Researcher: The target is a YozE SAM-like domain-containing protein from Leuconostoc.

Target sequence: MIKFGDWLAEFKDVDRPIGDLANDMISENAIDTFNKVTSVDELPSNLTGEVLTVAIQAFEYYLIDTSVQ

Starting nanobody, numbered sequentially along its chain: EVQLQASGGGLVQAGGSLRLSCAASGRTDSILIMAWFRQAPGKEREFVTAIIVDIDRISYTDSVKGRFTISRDNAKNTVYLEMNSLKPEDTAVYYCATVTRFSGRGKASEAQYDYWGQGTQVTVSS

Here is the predicted structure of the unmutated complex.
């Protein structure tokens, strides 16, 4: 099953907030950190404000996109 | 708030096809996910398919892959469910539902969906 960081990285070229998050993750070399996330509570603690809102949305999409294969 | 109107159900023989529609009205710009669920008699309501509008992704439950197709019109207010190669086990009331925001606290997939249509009956005779 694809892990969250690798799943999120697929959106790096998307011109939407999820794409900005993906590019931030890649530029900060954080894919491995995001790959450890298995619940919303495990999202990196440095995420705040609107970035955190986008990360929560992205993780919930990841669960839906990967859990109903 | 969002209002959903599902339609297009009916009686069809096994192997047949139906097309369901779900028209959304109200604050449709807030819709993040549009989905179809179904509930067969004596069973729990189950996920069928969704469009994750925000990221243009589509998911199907395994039992309908290759037979059902979800689509959305360009106006973004109506989704369709093309149902082909119908089987008697597809008999159910089909509901459309939306997510406009995540509660974050629900654990059941249905708990994420904050607006629901009334449902449309699909009956597949053998």
């Amino acid at each position: 099953m694809i892990k969250f960081g690798d799943w999120l990285a697929e959106f790096k070229d998307v011109d939407r907030p999820i794409g900005d998050l993906a590019n931030d993750m890649i530029s900060e070399n954080a894919i491995d950190t995001f790959n450890k996330v298995t619940s919303v509570d495990e999202l990196p603690s440095n995420l705040t404000g609107e970035v955190l809102t986008v990360a929560i949305q992205a993780f919930e999409y990841y669960l839906i996109d990967t859990s109903v294969q | 708030e969002v209002q959903l109107q599902a339609s297009g159900g009916g009686l069809v023989q096994a192997g047949g096809s139906l097309r369901l529609s779900c028209a959304a009205s109200g604050r449709t710009d807030s819709i993040l996910i549009m989905a179809w669920f179904r509930q067969a008699p004596g069973k729990e309501r189950e996920f069928v398919t969704a469009i994750i509008v925000d990221i243009d992704r589509i998911s199907y439950t395994d039992s309908v892959k290759g037979r059902f197709t979800i689509s959305r019109d360009n106006a973004k207010n109506t989704v369709y469910l093309e149902m082909n190669s119908l089987k008697p086990e597809d008999t159910a009331v089909y509901y459309c539902a939306t997510v406009t925001r995540f509660s974050g606290r629900g654990k059941a997939s249905e708990a994420q969906y904050d607006y629901w249509g009334q449902g449309t009956q699909v009956t597949v005779s053998s």

Modeller: All structures and binding effects here are computed, and would need experiments to confirm them.

Researcher: How does the nanobody with p.Ile52Met, p.Asp56Ser and p.Arg105Gly compare with the starting one?

Modeller: It is predicted to bind better, and becomes the working design. In CDR2, flexible Met52 keeps isoleucine's packing against target Tyr61, Ile64 and Asp65. Ser56 and CDR3's Gly105 replace charged residues that had no steady contact, and only graze the target. The pose shifts, giving binder Leu32 a backbone hydrogen bond to target Tyr61, while binder Asp54 moves its side-chain hydrogen bond from Tyr61 to target Gln57. No single edit can take the credit.

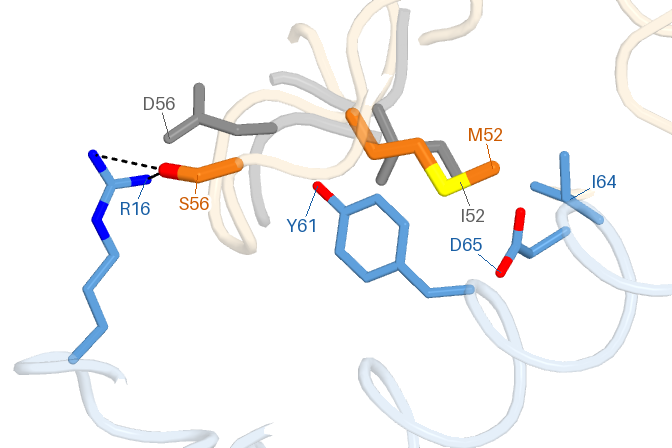
p.Ile52Met and p.Asp56Ser, with old side chains gray, new ones orange, and target Arg16, Tyr61, Ile64 and Asp65 blue. Dashes in these pictures mark polar contacts in a single prediction; a bond that most other predictions lack is treated as absent in the text.

Researcher: Next round, p.Ile33Leu, p.Ile58Pro and p.Ala111Glu: good idea or bad idea for binding?

Modeller: Bad idea; predicted binding drops. In CDR1, Ile33 packs against target Ile64, which the differently branched leucine only brushes. Positions 58 and 111 make no steady contact before or after, though proline could constrain CDR2. As the pose moves, binder Ile55 loses target Trp7.

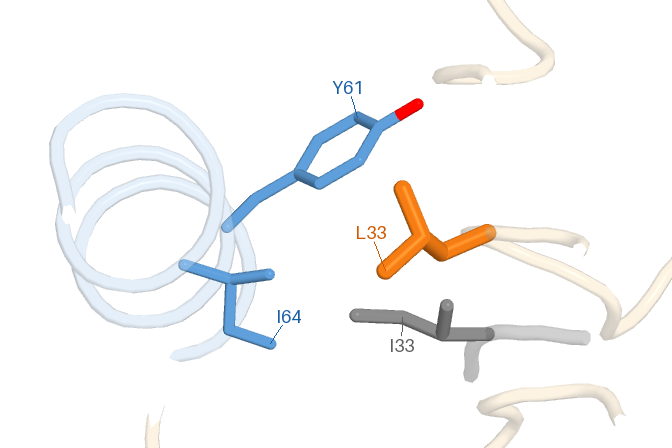
p.Ile33Leu beside target Tyr61 and Ile64.

Researcher: True or false: p.Leu32Lys, p.Ser56Gly and p.Arg57His would boost affinity.

Modeller: False; computed affinity goes down. Arg57 in CDR2 forms salt bridges with target Glu10 and Asp65 and lies against Phe11. Shorter, mostly neutral histidine keeps the packing and a hydrogen bond to Asp65, but neither salt bridge, which plausibly matters. In the shifted pose, Lys32 loses leucine's hold on target Tyr61, while position 56 still skims target Arg16.

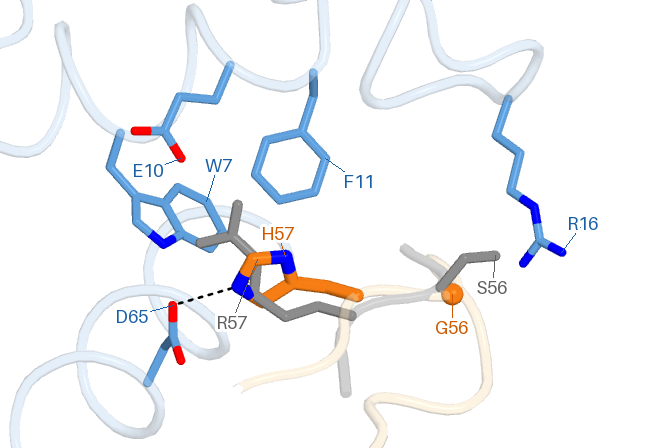
p.Arg57His and p.Ser56Gly with target Trp7, Glu10, Phe11, Arg16 and Asp65.

Researcher: How do p.Ile55Phe, p.Arg57Val and p.Gly106Tyr compare with the working design?

Modeller: They fall far short in the prediction, with no reliable pose, so only the old contacts can guide us. Ile55 in CDR2 nestles among target Trp7, Phe11, Ile18 and Tyr61, where a ring may not fit. Valine cannot replace Arg57's salt bridges, and tyrosine could disturb Gly106's backbone hydrogen bond with target Gln69.

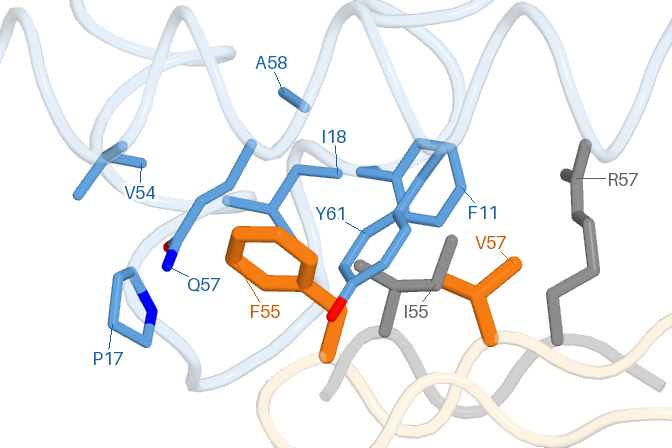
p.Ile55Phe and p.Arg57Val with target residues including Phe11, Ile18 and Tyr61.

Researcher: Are p.Leu32Ile, p.Ile33Pro and p.Asp54Asn a good idea or a bad one?

Modeller: A bad one; modelled binding weakens. Asp54 hydrogen-bonds to target Gln57 and, through backbone, to Arg16 and Tyr61. Uncharged Asn54 merely rests against target Val14 in a shifted pose. Ile32 and Pro33 both pack against Tyr61, but position 32's backbone hydrogen bond is gone, and binder Ile55 loses target Ile18 and Tyr61. The new packing apparently cannot compensate.

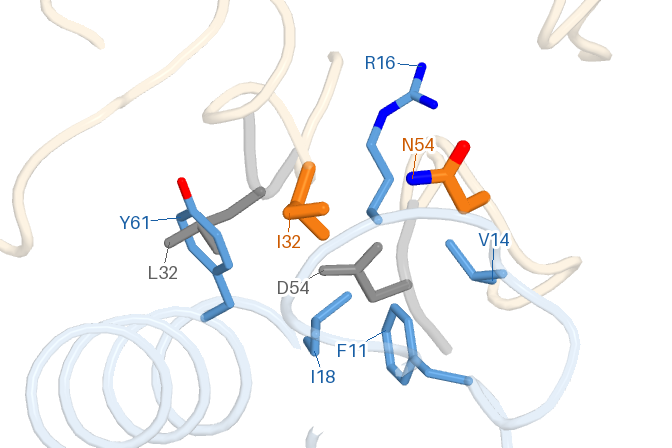
p.Asp54Asn and p.Leu32Ile, with the old binder laid onto the new pose, near target Phe11, Val14, Arg16, Ile18 and Tyr61.

Researcher: True or false: p.Ile55Val, p.Gly105Val and p.Gly106Trp would strengthen binding.

Modeller: False; predicted affinity falls sharply, and no convincing complex emerges. Valine is one carbon shorter than Ile55 and may underfill the target's hydrophobic pocket. Replacing both CDR3 glycines with bulkier residues could also deny the loop the shape it takes beside target Gln69.

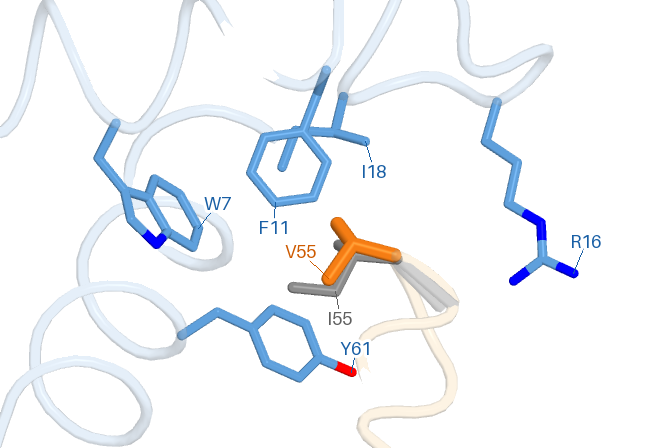
p.Ile55Val laid onto the earlier design's pose, among target Trp7, Phe11, Arg16, Ile18 and Tyr61.

Researcher: Where do p.Met52Leu, p.Arg57Asp and p.Ser109Thr stand against the working design?

Modeller: Far below it in predicted binding, without a dependable pose. Aspartate at 57 would put a negative charge beside target Glu10 and Asp65, so repulsion is a likely contributor. Leucine might also fit less well than Met52 against target Tyr61 and Ile64. Ser109 in CDR3 has only a glancing contact to lose, with target Gln69.

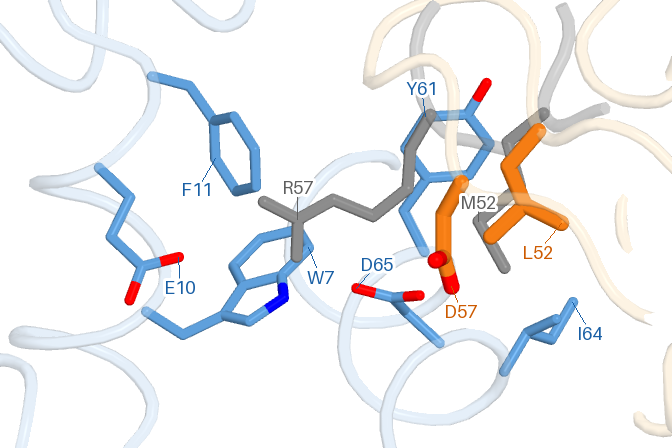
p.Met52Leu and p.Arg57Asp with target residues including Glu10, Tyr61, Ile64 and Asp65.

Researcher: Good idea or bad idea: p.Asp54Gln, p.Ile55Trp and p.Lys107Phe?

Modeller: Bad idea; computed binding drops steeply and the pose is uncertain. Lys107 in CDR3 makes a salt bridge with target Asp65 and hydrogen bonds to the backbone of Ile64 and Asp65. Phenylalanine cannot supply that charge. Tryptophan may overfill Ile55's pocket, and longer glutamine may upset Asp54's hydrogen bonds.

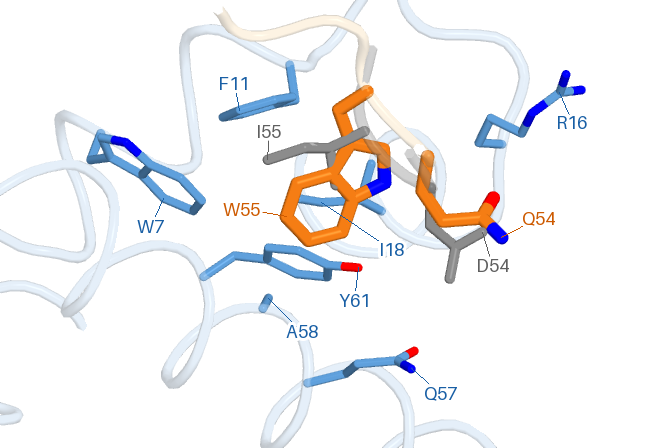
p.Ile55Trp and p.Asp54Gln with target residues including Trp7, Phe11, Ile18, Gln57 and Tyr61.

Researcher: True or false: p.Ile55Trp, this time with p.Arg57Leu and p.Gly105Ser, would raise affinity.

Modeller: False; it is predicted to plunge, with no trustworthy placement. Leucine might cover target Phe11 as Arg57 does, but cannot pair with the acids nearby. Tryptophan again brings bulk to the pocket, while Ser105 alters a position that hardly meets the target. Both larger and smaller replacements for Ile55 have fared poorly, though always alongside other edits.

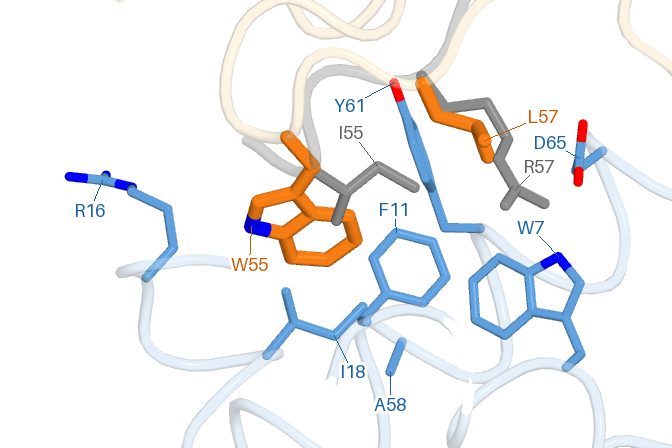
p.Ile55Trp and p.Arg57Leu with target residues including Trp7, Phe11, Ile18, Tyr61 and Asp65.

Researcher: How does a variant with p.Leu32Val, p.Ser56Asp and p.Ser59Arg measure up?

Modeller: It is expected to bind far less well, and its pose is unresolved. Shorter valine could weaken Leu32's packing against target Tyr61. The two CDR2 serines only skim target Arg16 and Asp65, respectively. Their replacements look complementary in charge to those neighbours, so the contacts don't readily explain so large a loss.

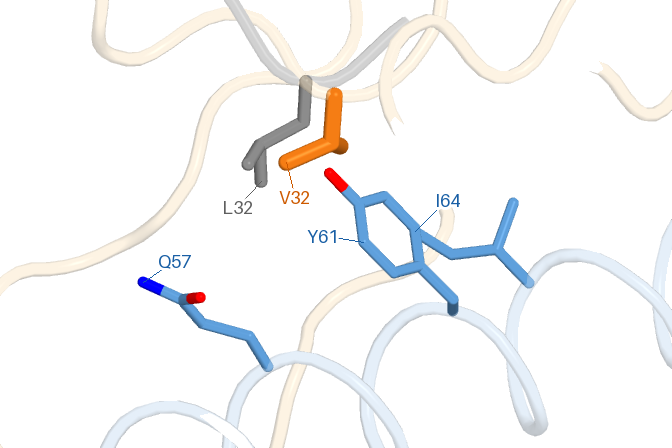
p.Leu32Val near target Gln57, Tyr61 and Ile64.

Researcher: What about p.Ser59Gly, p.Gly105Asn and p.Gly106Thr, good idea or bad?

Modeller: Bad; modelled binding falls a long way, leaving no credible pose. Positions 59 and 105 make only light contacts, and Gly106 bonds to target Gln69 through its backbone. Glycine allows backbone angles that other residues resist, especially branched threonine, so I suspect a problem with CDR3's shape.

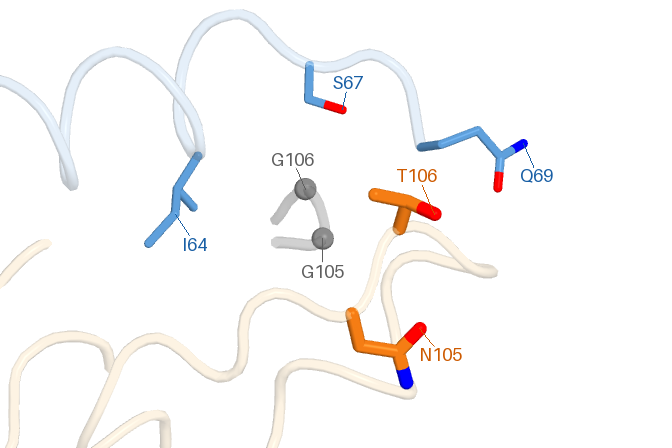
p.Gly106Thr and p.Gly105Asn laid onto the earlier design's pose, near target Ile64, Ser67 and Gln69.

Researcher: True or false: p.Ser56Thr, p.Ser59Gly and p.Lys107Gln would improve binding.

Modeller: False; predicted affinity declines. Neutral Gln107 loses lysine's salt bridge and hydrogen bonds, and just brushes target Ile64. Neighbouring Gly106 also loses its bond with target Gln69, suggesting that Lys107 helps hold the loop in place. Positions 56 and 59 give up only faint contacts.

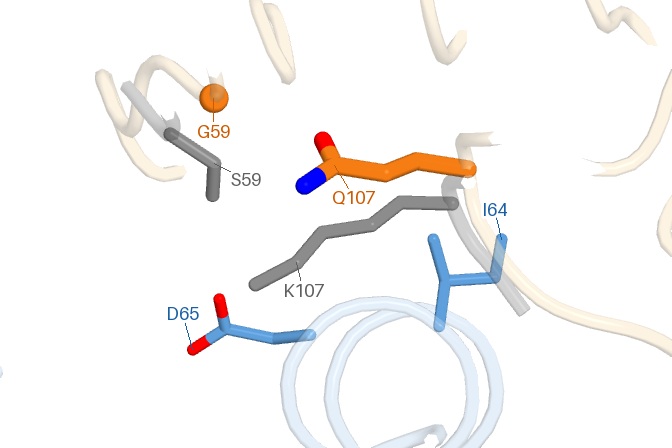
p.Lys107Gln and p.Ser59Gly with target Ile64 and Asp65.

Researcher: How do p.Leu32Met, p.Val53Trp and p.Phe102Val fare against the working design?

Modeller: Far worse in the prediction, with no pose to rely on. Phe102 in CDR3 lies against target Glu60, Leu63 and Ile64, a surface valine would cover less fully. Val53 sits at the edge of target Arg16 and Tyr61, where tryptophan could crowd CDR2. Met32 keeps leucine's hydrophobic character, but its effect cannot be separated.

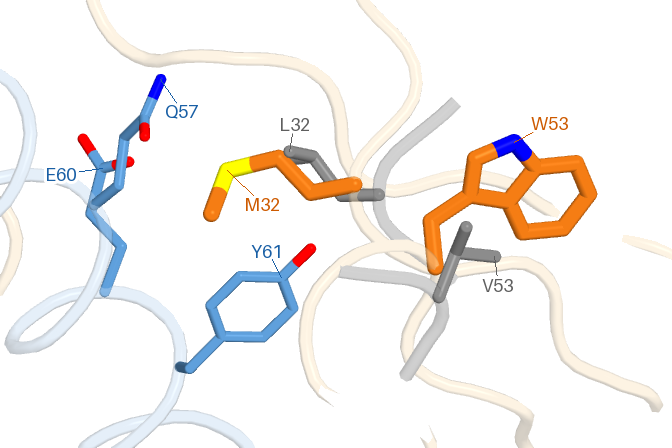
p.Leu32Met and p.Val53Trp near target Gln57, Glu60 and Tyr61.

Researcher: Is combining p.Leu32Lys, p.Met52Ile and p.Ser56Asp a good idea or a bad one?

Modeller: A bad one; computed binding decreases. Positions 52 and 56 return to their starting residues: Ile52 keeps target Tyr61 and Asp65 but loses Ile64, and Asp56 makes no steady contact. Lys32 only grazes target Gln57 and Tyr61, without leucine's backbone hydrogen bond. Binder Asp54 gains a side-chain bond to Tyr61 but loses its backbone bond there and its bond to Gln57. Together these suggest a looser fit.

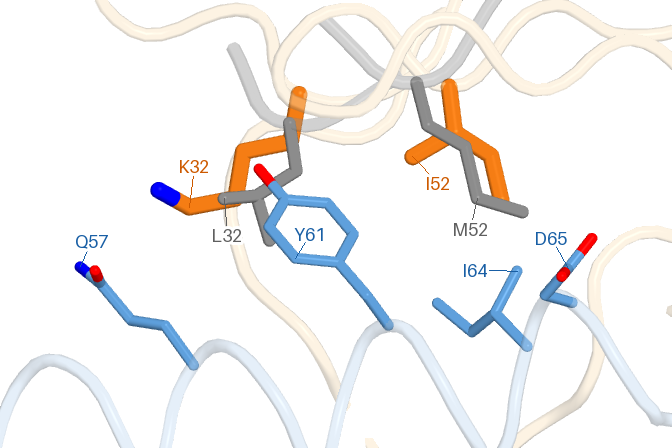
p.Met52Ile and p.Leu32Lys with target Gln57, Tyr61, Ile64 and Asp65.

Researcher: True or false: p.Leu32Lys, p.Ser56Gly and p.Ala108Arg would boost affinity.

Modeller: True; predicted affinity rises greatly, and this becomes the working design. Here Lys32 keeps both the backbone hydrogen bond and the packing against target Tyr61, which its long hydrocarbon stem can provide. Binder Asp54 gains a hydrogen bond to Tyr61, and binder Phe102 trades target Leu63 for that same ring. Gly56 still only skims target Arg16.

Arg108 in CDR3 has no steady contact, like the alanine before it. Extra positive charge may suit this acidic target, but the contacts don't fully explain the gain. Lys32 and Gly56 also appear in the losing round with p.Arg57His, so their value seems to depend on the residues around them.

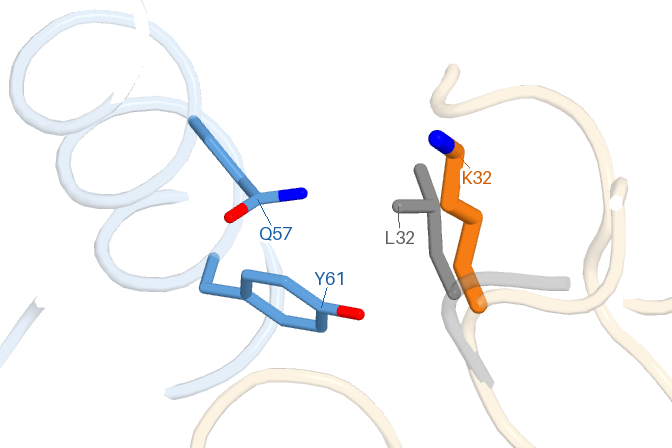
p.Leu32Lys beside target Gln57 and Tyr61.

Researcher: How do p.Lys32Gly, p.Arg57Leu and p.Lys107Gly compare with this new working design?

Modeller: They are predicted to fall far short, and give no reliable complex. Three positive charges go at once, including both salt-bridge partners of target Asp65. Gly32 also has no side chain to lay against target Tyr61.

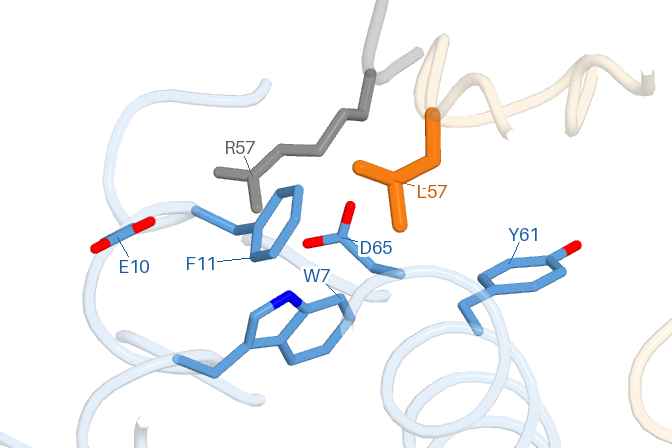
p.Arg57Leu with target Trp7, Glu10, Phe11, Tyr61 and Asp65.

Researcher: Good idea or bad idea: p.Arg57Asn, p.Phe102Leu and p.Gly106Ala?

Modeller: Bad idea; modelled binding drops sharply, with no convincing pose. Asparagine lacks Arg57's reach and charge, and leucine lacks the flat ring that Phe102 sets against target Glu60, Tyr61 and Ile64. Gly106 touches the target only lightly now, though alanine could still restrict the loop.

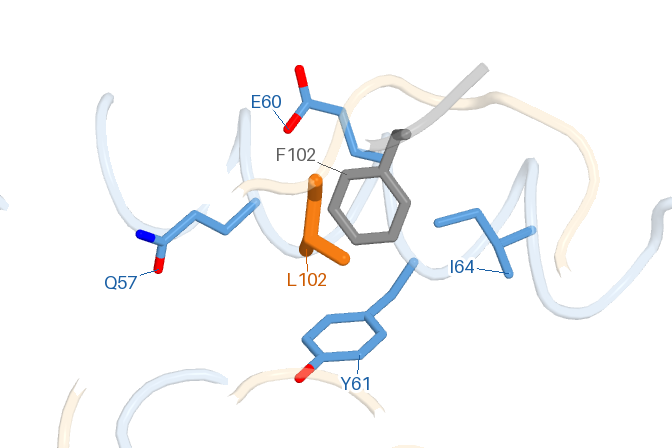
p.Phe102Leu near target Gln57, Glu60, Tyr61 and Ile64.

Researcher: Which design comes out best overall?

Modeller: The one carrying p.Leu32Lys, p.Ile52Met, p.Asp56Gly, p.Arg105Gly and p.Ala108Arg relative to the start. It is predicted to bind far better than the starting nanobody, with a confidently modelled interface.

Final sequence: EVQLQASGGGLVQAGGSLRLSCAASGRTDSIKIMAWFRQAPGKEREFVTAIMVDIGRISYTDSVKGRFTISRDNAKNTVYLEMNSLKPEDTAVYYCATVTRFSGGGKRSEAQYDYWGQGTQVTVSS

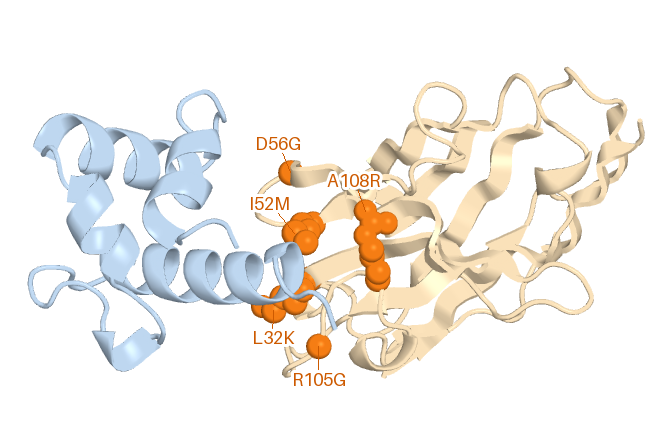
The whole final complex, with the target pale blue, the binder pale orange and side chains that differ from the start as orange spheres.

Researcher: What does this target want from a binder?

Modeller: The predictions favor a medium-sized hydrophobic side chain, binder Ile55, in the pocket formed by target Trp7, Phe11, Ile18 and Tyr61. They favor long, positive side chains at the acidic patch: binder Arg57 bridging target Glu10 and Asp65, and binder Lys107 pairing with Asp65 too.

Target Tyr61 is the hub, packed by binder Lys32, Met52 and Phe102 and hydrogen-bonded by binder Asp54, which also bonds to target Gln57. Beside it, target Ile64 takes nonpolar contact from binder Ile33 and Phe102. The best design also has glycines at 56, 105 and 106, and added positive charge at 108.

The predictions argue against removing or reversing the charge at binder positions 57 and 107, resizing Ile55, shrinking Phe102, replacing Asp54 or putting side chains on the two CDR3 glycines. Every round changes several residues together, so each of these preferences remains an inference.